Researcher: The target is a nonstructural protein from an unclassified Microviridae virus, possibly just one domain. The site spans helices, strands and loops, and the binder is a nanobody.

Target: MAKLKVFTVYDSKVEAYAQPFFCRTIGEALRSWEGACNDGQSMMSKHPGDFTLFEVAEFDEKTGTFHPRETKNNLGLAIEQKRSAAPAPLDRPRAI

Starting binder: EVQLVESGGGLVQAGGSLRLSCVASGITVSEVVLAWYRQPPGNERDWVATIFESYTAHADSVKGRFTVSRDNAKNTLYLQMNSLEPEDTATYYCWDPDNEIWGQGTLVTVSS

Backbone model:
């Protein structure tokens, strides 16, 4: 069985989907997604209310064919996955 | 054969609480992605929540009021719904995206 699952991230401020990426399982995508949401360099970490993960298709590695999902599988907003190591100070100096 | 059976719907007053159940067979709920969706009258199905292992995610419209969970021993998915509003009135479905299996749904009606 040679199928990859196809994922993308929706940016609600730009109203567009990012370049898609592939994983063997939804679980791999969720692990990668959680990491991206907590990476201080990523747009998902910087603007977590704007980005939603979706599974959108499968790719059949045997035939080279994409099969879009009829309904995108919503996997959630980045903001729900943000971990707080401690409560963030509301008056942190880097705002000014 | 994968089967999902929802239950626990009914009529509830606004501000009330309700717990929905989705009993699964043919899959192990602790090993798969499962989701709750709802279909308000006359509208399309909307995503409510997703669970996989320790990962949970909820739609903004229900965040803080609804909580997805599961009981692995009973092979059952739950949706705890608190602070219900009339806008939560819908048929609620559980969904297995990997097998493309929907349950038959359970109707929740929230009266004002």
């Amino acid at each position: 069985m040679a199928k990859l699952k196809v994922f993308t991230v929706y940016d609600s401020k730009v109203e567009a989907y990012a370049q898609p990426f592939f994983c063997r399982t939804i679980g791999e995508a969720l692990r990668s997604w959680e990491g991206a949401c907590n990476d201080g360099q990523s747009m998902m970490s910087k603007h977590p209310g704007d980005f939603t993960l979706f599974e959108v298709a499968e790719f059949d590695e045997k035939t080279g064919t994409f099969h879009p999902r009829e309904t995108k599988n919503n996997l959630g907003l980045a903001i729900e996955q943000k971990r707080s190591a401690a409560p963030a100070p509301l008056d942190r100096p880097r705002a000014i | 054969e994968v089967q999902l059976v929802e239950s626990g719907g009914g009529l509830v007053q606004a501000g009330g609480s309700l717990r929905l159940s989705c009993v699964a067979s043919g899959i192990t709920v602790s090993e798969v992605v499962l989701a709750w969706y709802r279909q308000p009258p006359g509208n399309e199905r909307d995503w409510v929540a997703t669970i996989f292992e320790s990962y949970t995610a909820h739609a903004d419209s229900v965040k803080g009021r609804f909580t997805v969970s599961r009981d692995n021993a009973k092979n059952t998915l739950y949706l705890q719904m608190n602070s219900l509003e009339p806008e939560d009135t819908a048929t609620y479905y559980c969904w297995d995206p990997d097998n493309e299996i929907w349950g038959q749904g359970t109707l929740v009606t929230v009266s004002s």

Modeller: All structures and binding changes here are computed, not measured in the lab. Numbering runs sequentially along each chain, without an antibody scheme.

Researcher: The binder's Asp98, in CDR3, forms a salt bridge with target Lys5. Does D98Y make a better or worse binder?

Modeller: A far worse one is predicted, with no reliable placement on the target. Replacing a small acid with a bulky neutral ring probably costs the charge pairing.

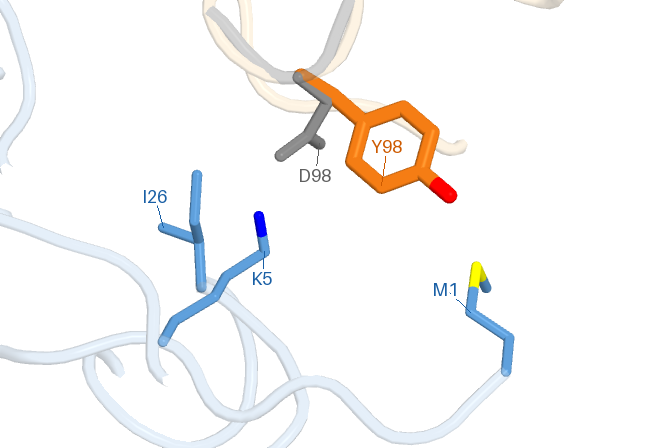
D98Y overlaid on the earlier pose, with the old side chain gray, the new one orange, and target Met1, Lys5 and Ile26 blue. Only one of the repeated predictions is pictured each time, with dashes for its possible hydrogen bonds; the text follows the consensus of the predictions, so the two can differ.

Researcher: In CDR2, Tyr55 rests against target Leu30, Trp33 and Gln81, hydrogen-bonding to Trp33 and the Leu75 backbone. Binder Ala57 only grazes the target. True or false: Y55F/A57S strengthens binding.

Modeller: False; predicted binding weakens. Ser57 bonds to the target's Leu75 backbone, but Phe55 loses both hydrogen bonds and the Trp33 packing. The missing hydroxyl may be responsible, though this pair cannot separate the mutations.

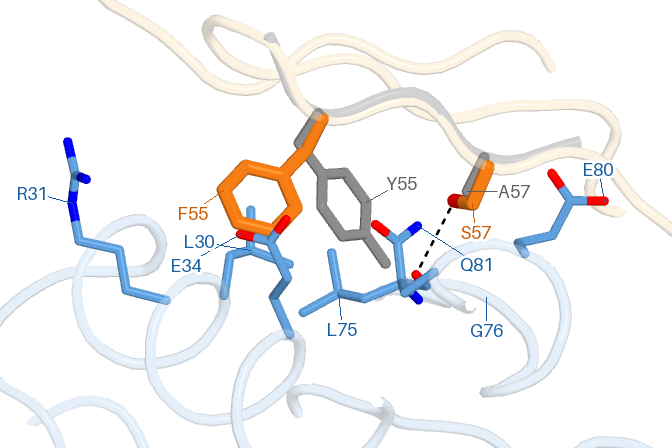
Y55F/A57S near target Leu30, Leu75 and Gln81.

Researcher: Thr56 in CDR2 hydrogen-bonds through its backbone to target Gln81. Is T56K likely to make the binder stickier?

Modeller: Yes, it is predicted to be stickier and becomes the running best. The backbone bond persists, and binder Val33 gains contact with target Leu30. Lysine may suit the nearby acidic target Glu80, but no new contact of its own explains the gain.

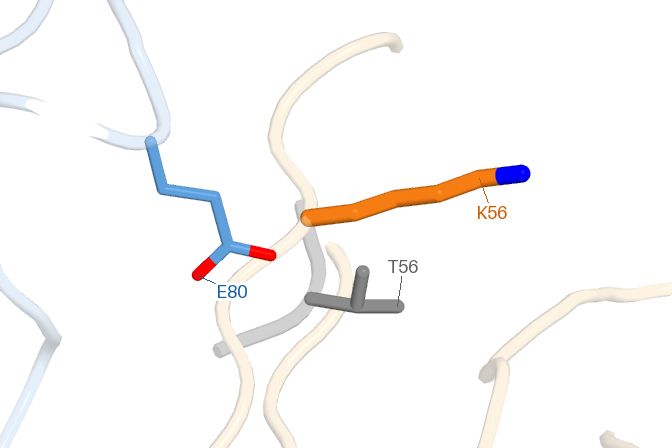
T56K beside target Glu80.

Researcher: Val33 in CDR1 touches target Ile26 and Leu30, while Tyr55 retains its packing and hydrogen bonds. What is expected of V33A/Y55K?

Modeller: Greatly diminished predicted binding, with no dependable pose. Shrinking valine and placing a charge against hydrophobic residues could each contribute.

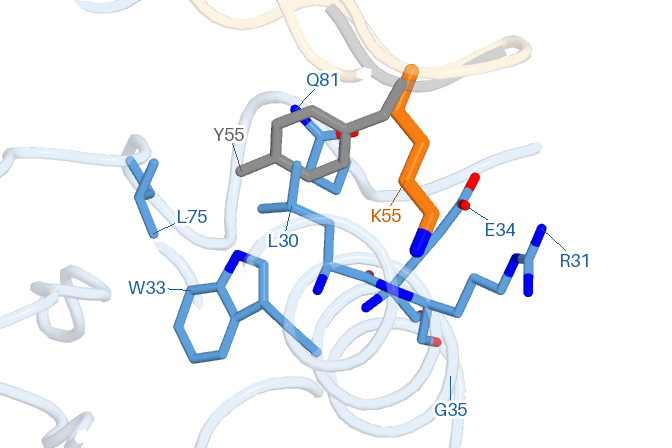
Y55K overlaid on the earlier pose, near target Leu30, Trp33 and Gln81.

Researcher: His58 in CDR2 hydrogen-bonds to target Glu80 through both backbone and side chain. Is the binder better or worse with H58Y?

Modeller: Far worse in the prediction, and its position becomes uncertain. Tyrosine is probably too long to reproduce histidine's bonding geometry.

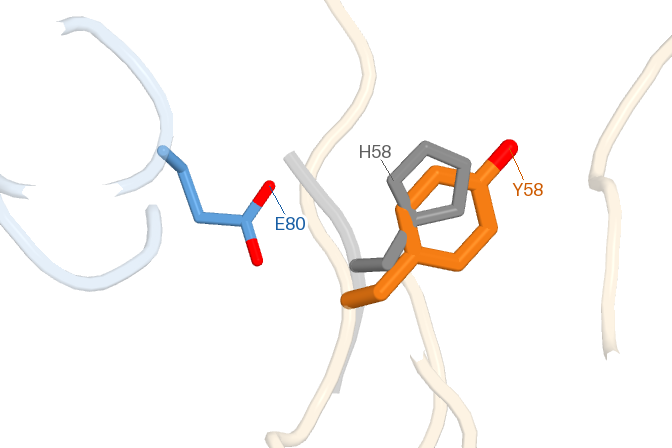
H58Y beside target Glu80.

Researcher: Thr28 in CDR1 makes no consistent target contact, and Trp95 in CDR3 lies against target Asn73. True or false: T28A/W95S strengthens binding.

Modeller: True, predicted binding improves, and both join T56K in the running best. Neither new residue contacts the target consistently, but binder Asp98 gains a backbone hydrogen bond to target Lys5 and packing against Lys5 and Thr25. Removing tryptophan's bulk may let CDR3 settle closer, though neither mutation can be credited alone.

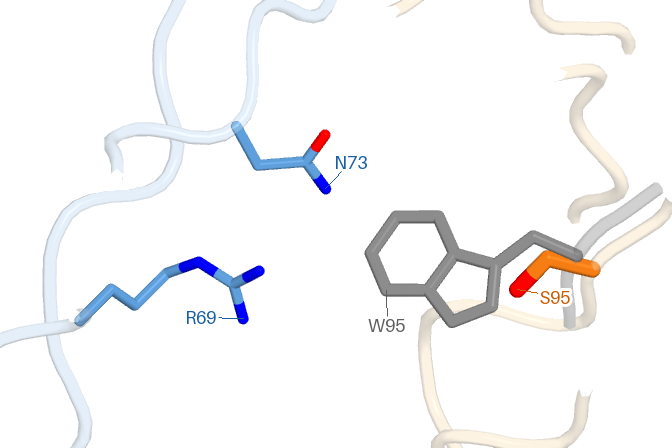
W95S near target Arg69 and Asn73.

Researcher: Ser54 in CDR2 just brushes target Glu34. Is S54V likely to be stickier?

Modeller: No, it is predicted to be less sticky. Val54 finds no lasting contact, and binder Glu100 loses its salt bridge with target Arg69. A branched, nonpolar residue may shift the loop, but the contacts leave the cause unclear.

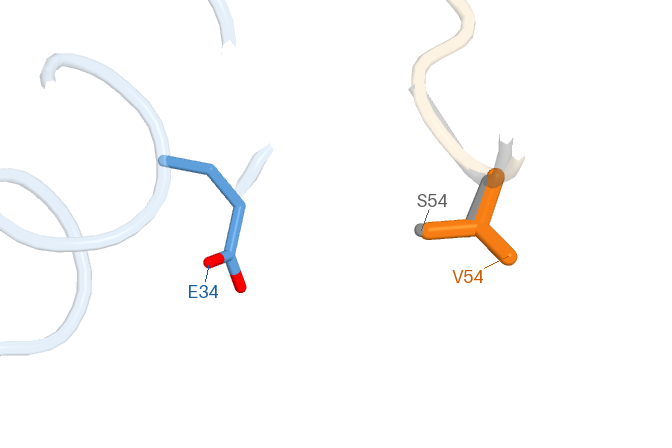
S54V beside target Glu34.

Researcher: Pro97 in CDR3 sits against target Ile26. What is the expected outcome of P97M?

Modeller: Diminished binding is expected. Met97 touches target Asn73 instead, and binder Asp98 loses its salt bridge. Proline's rigidity probably helps aim its neighbour at target Lys5.

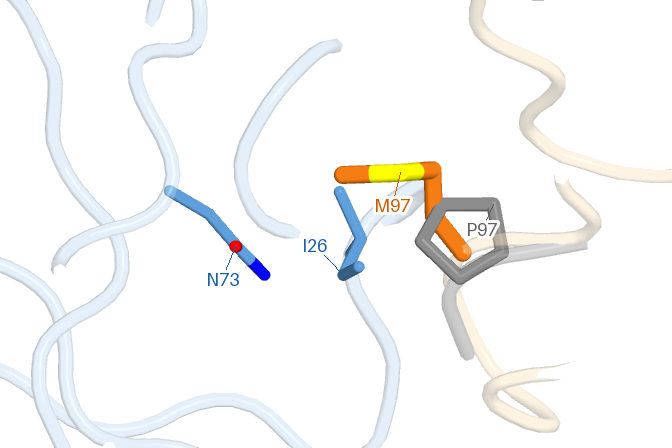
P97M near target Ile26 and Asn73.

Researcher: Besides that salt bridge, Asp98 touches target Lys5, Thr25 and Ile26, with hydrogen bonds to Lys5 and the Ile26 backbone. Tyr55 still bonds to target Trp33 and Leu75. Does Y55E/D98E make a better or worse binder?

Modeller: A far worse one is predicted, without a convincing pose. A charge replacing the aromatic ring and a longer acid in CDR3 could both disturb the fit.

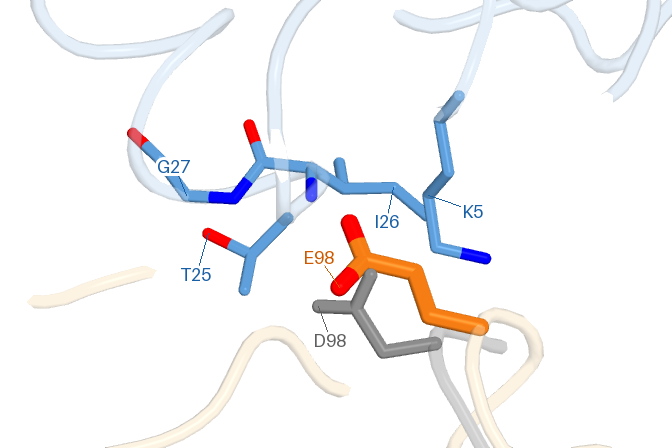
D98E overlaid on the earlier pose, near target Lys5, Thr25 and Ile26.

Researcher: True or false: P97Y, replacing the proline against target Ile26, strengthens binding.

Modeller: False; modelled binding gets much weaker. Tyr97 touches target Ile26, Glu55 and Asn73 and hydrogen-bonds to Glu55. However, binder Asp98 loses both hydrogen bonds and its packing against target Lys5. The added contacts apparently displace more valuable ones.

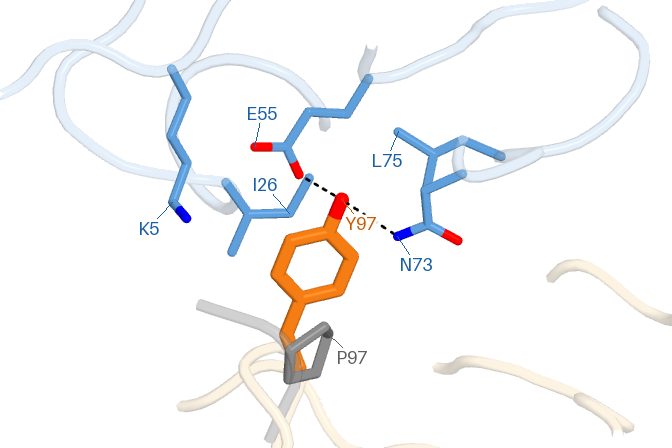
P97Y among target Lys5, Ile26, Glu55 and Asn73.

Researcher: Tyr55's hydroxyl bonds to target Trp33 and the Leu75 backbone. Is Y55F alone likely to be stickier?

Modeller: No, less sticky by prediction. Phe55 keeps the packing against target Leu30, Trp33 and Gln81 but makes neither bond, suggesting that the hydroxyl itself matters.

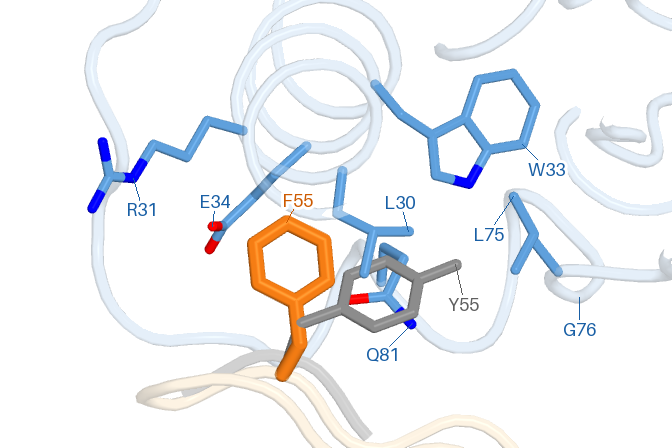
Y55F among target Leu30, Trp33, Leu75 and Gln81.

Researcher: What is expected of D98S, which replaces the acid held against target Lys5, Thr25 and Ile26?

Modeller: Sharply diminished predicted binding, with no trustworthy placement. Serine is small and polar but uncharged, so it probably cannot stand in as the partner for target Lys5.

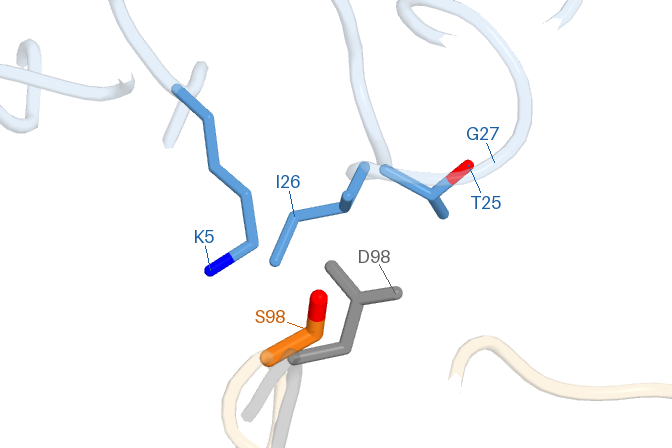
D98S overlaid on the earlier pose, near target Lys5, Thr25 and Ile26.

Researcher: Y55N/D98G changes both the ring against target Trp33 and the acid paired with target Lys5. Better or worse?

Modeller: Far worse as modelled, and no clear pose emerges. Asparagine lacks the ring and glycine has no side chain, so both anchors are probably compromised, in unknown proportions.

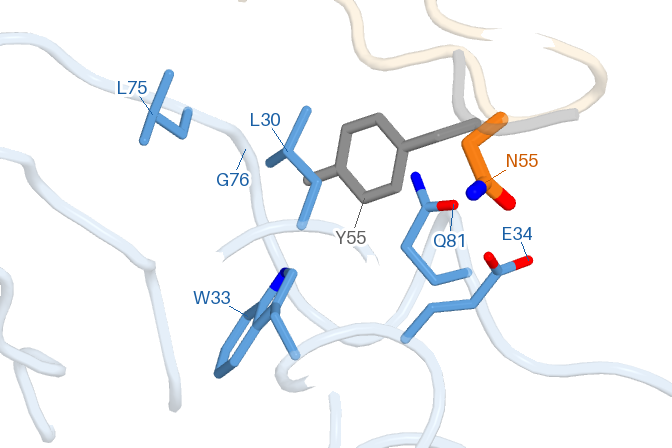
Y55N overlaid on the earlier pose, near target Leu30, Trp33 and Leu75.

Researcher: True or false: Y55H, exchanging the ring that links target Trp33 and Leu75, strengthens binding.

Modeller: False; computed binding is much weaker. His55 touches target Leu30 and Gln81 and hydrogen-bonds to Gln81, but loses Trp33 and Leu75. Binder Glu100 also loses its salt bridge. The smaller ring seems unable to match tyrosine's reach.

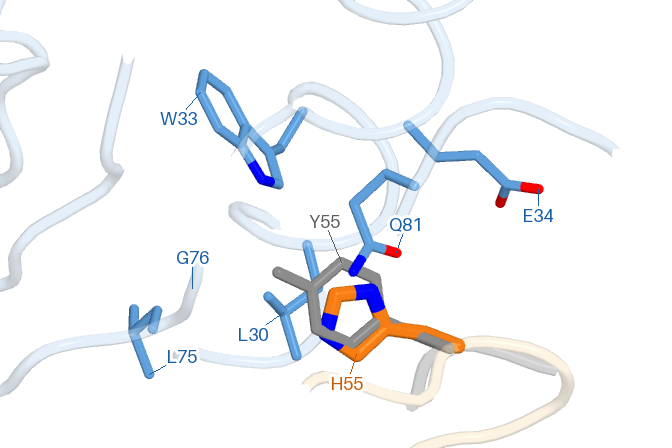
Y55H among target Leu30, Trp33, Leu75 and Gln81.

Researcher: Lys56 bonds through its backbone to target Gln81. Is K56P likely to make the binder stickier?

Modeller: No, it is predicted to be far less sticky and cannot be placed reliably. Proline lacks an amide hydrogen and restricts the backbone, which could break that bond or distort CDR2.

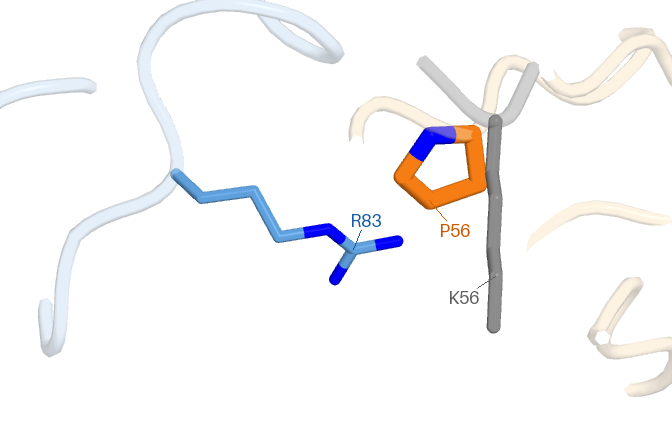
K56P with target Arg83.

Researcher: Asp98 engages target Lys5 through both side chain and backbone. What is expected of D98E alone?

Modeller: Diminished predicted binding, though less so than with serine. Glu98 keeps the salt bridge, the packing and the bond to target Ile26, but loses its backbone bond to Lys5. Binder Glu100's bridge to target Arg69 goes too. The charge appears to preserve the pose while the extra carbon spoils the fit.

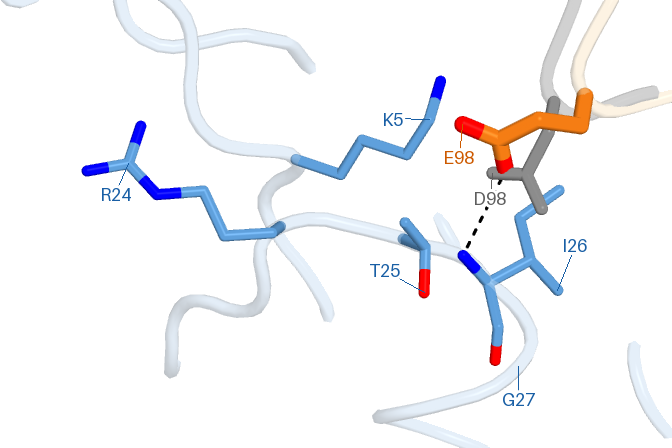
D98E near target Lys5, Thr25 and Ile26.

Researcher: Which design is best overall?

Modeller: The one carrying T28A/T56K/W95S. It is predicted to bind far better than the start, with moderate confidence in its interface.

Its sequence: EVQLVESGGGLVQAGGSLRLSCVASGIAVSEVVLAWYRQPPGNERDWVATIFESYKAHADSVKGRFTVSRDNAKNTLYLQMNSLEPEDTATYYCSDPDNEIWGQGTLVTVSS

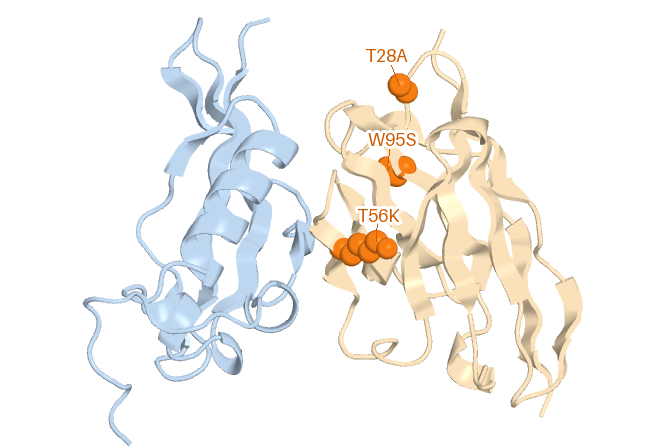
The whole final complex, with the target pale blue, the binder pale orange and the T28A/T56K/W95S side chains as orange spheres.

Researcher: What does this target want from a binder?

Modeller: The predictions favor two anchors. One is tyrosine at 55, with its ring against target Leu30, Trp33 and Gln81 and its hydroxyl bonding to Trp33 and Leu75. The other is a short acid at 98, paired with target Lys5 and apparently positioned by binder Pro97. They also favor histidine at 58 for target Glu80, lysine at 56, and Ala28 together with Ser95.

Around these, binder Val33 and Phe52 cover the target's hydrophobic patch around Leu30, and framework Trp47 lies along target Asn74 to Gly76. Binder Glu53 and Glu100 pair with target Arg31 and Arg69, respectively. No design isolates these supporting roles.

The predictions disfavor replacing binder Tyr55, neutralizing or lengthening Asp98, and putting valine at 54, proline at 56 or tyrosine at 58. They also disfavor larger residues at 97, whose new contacts come at Asp98's expense.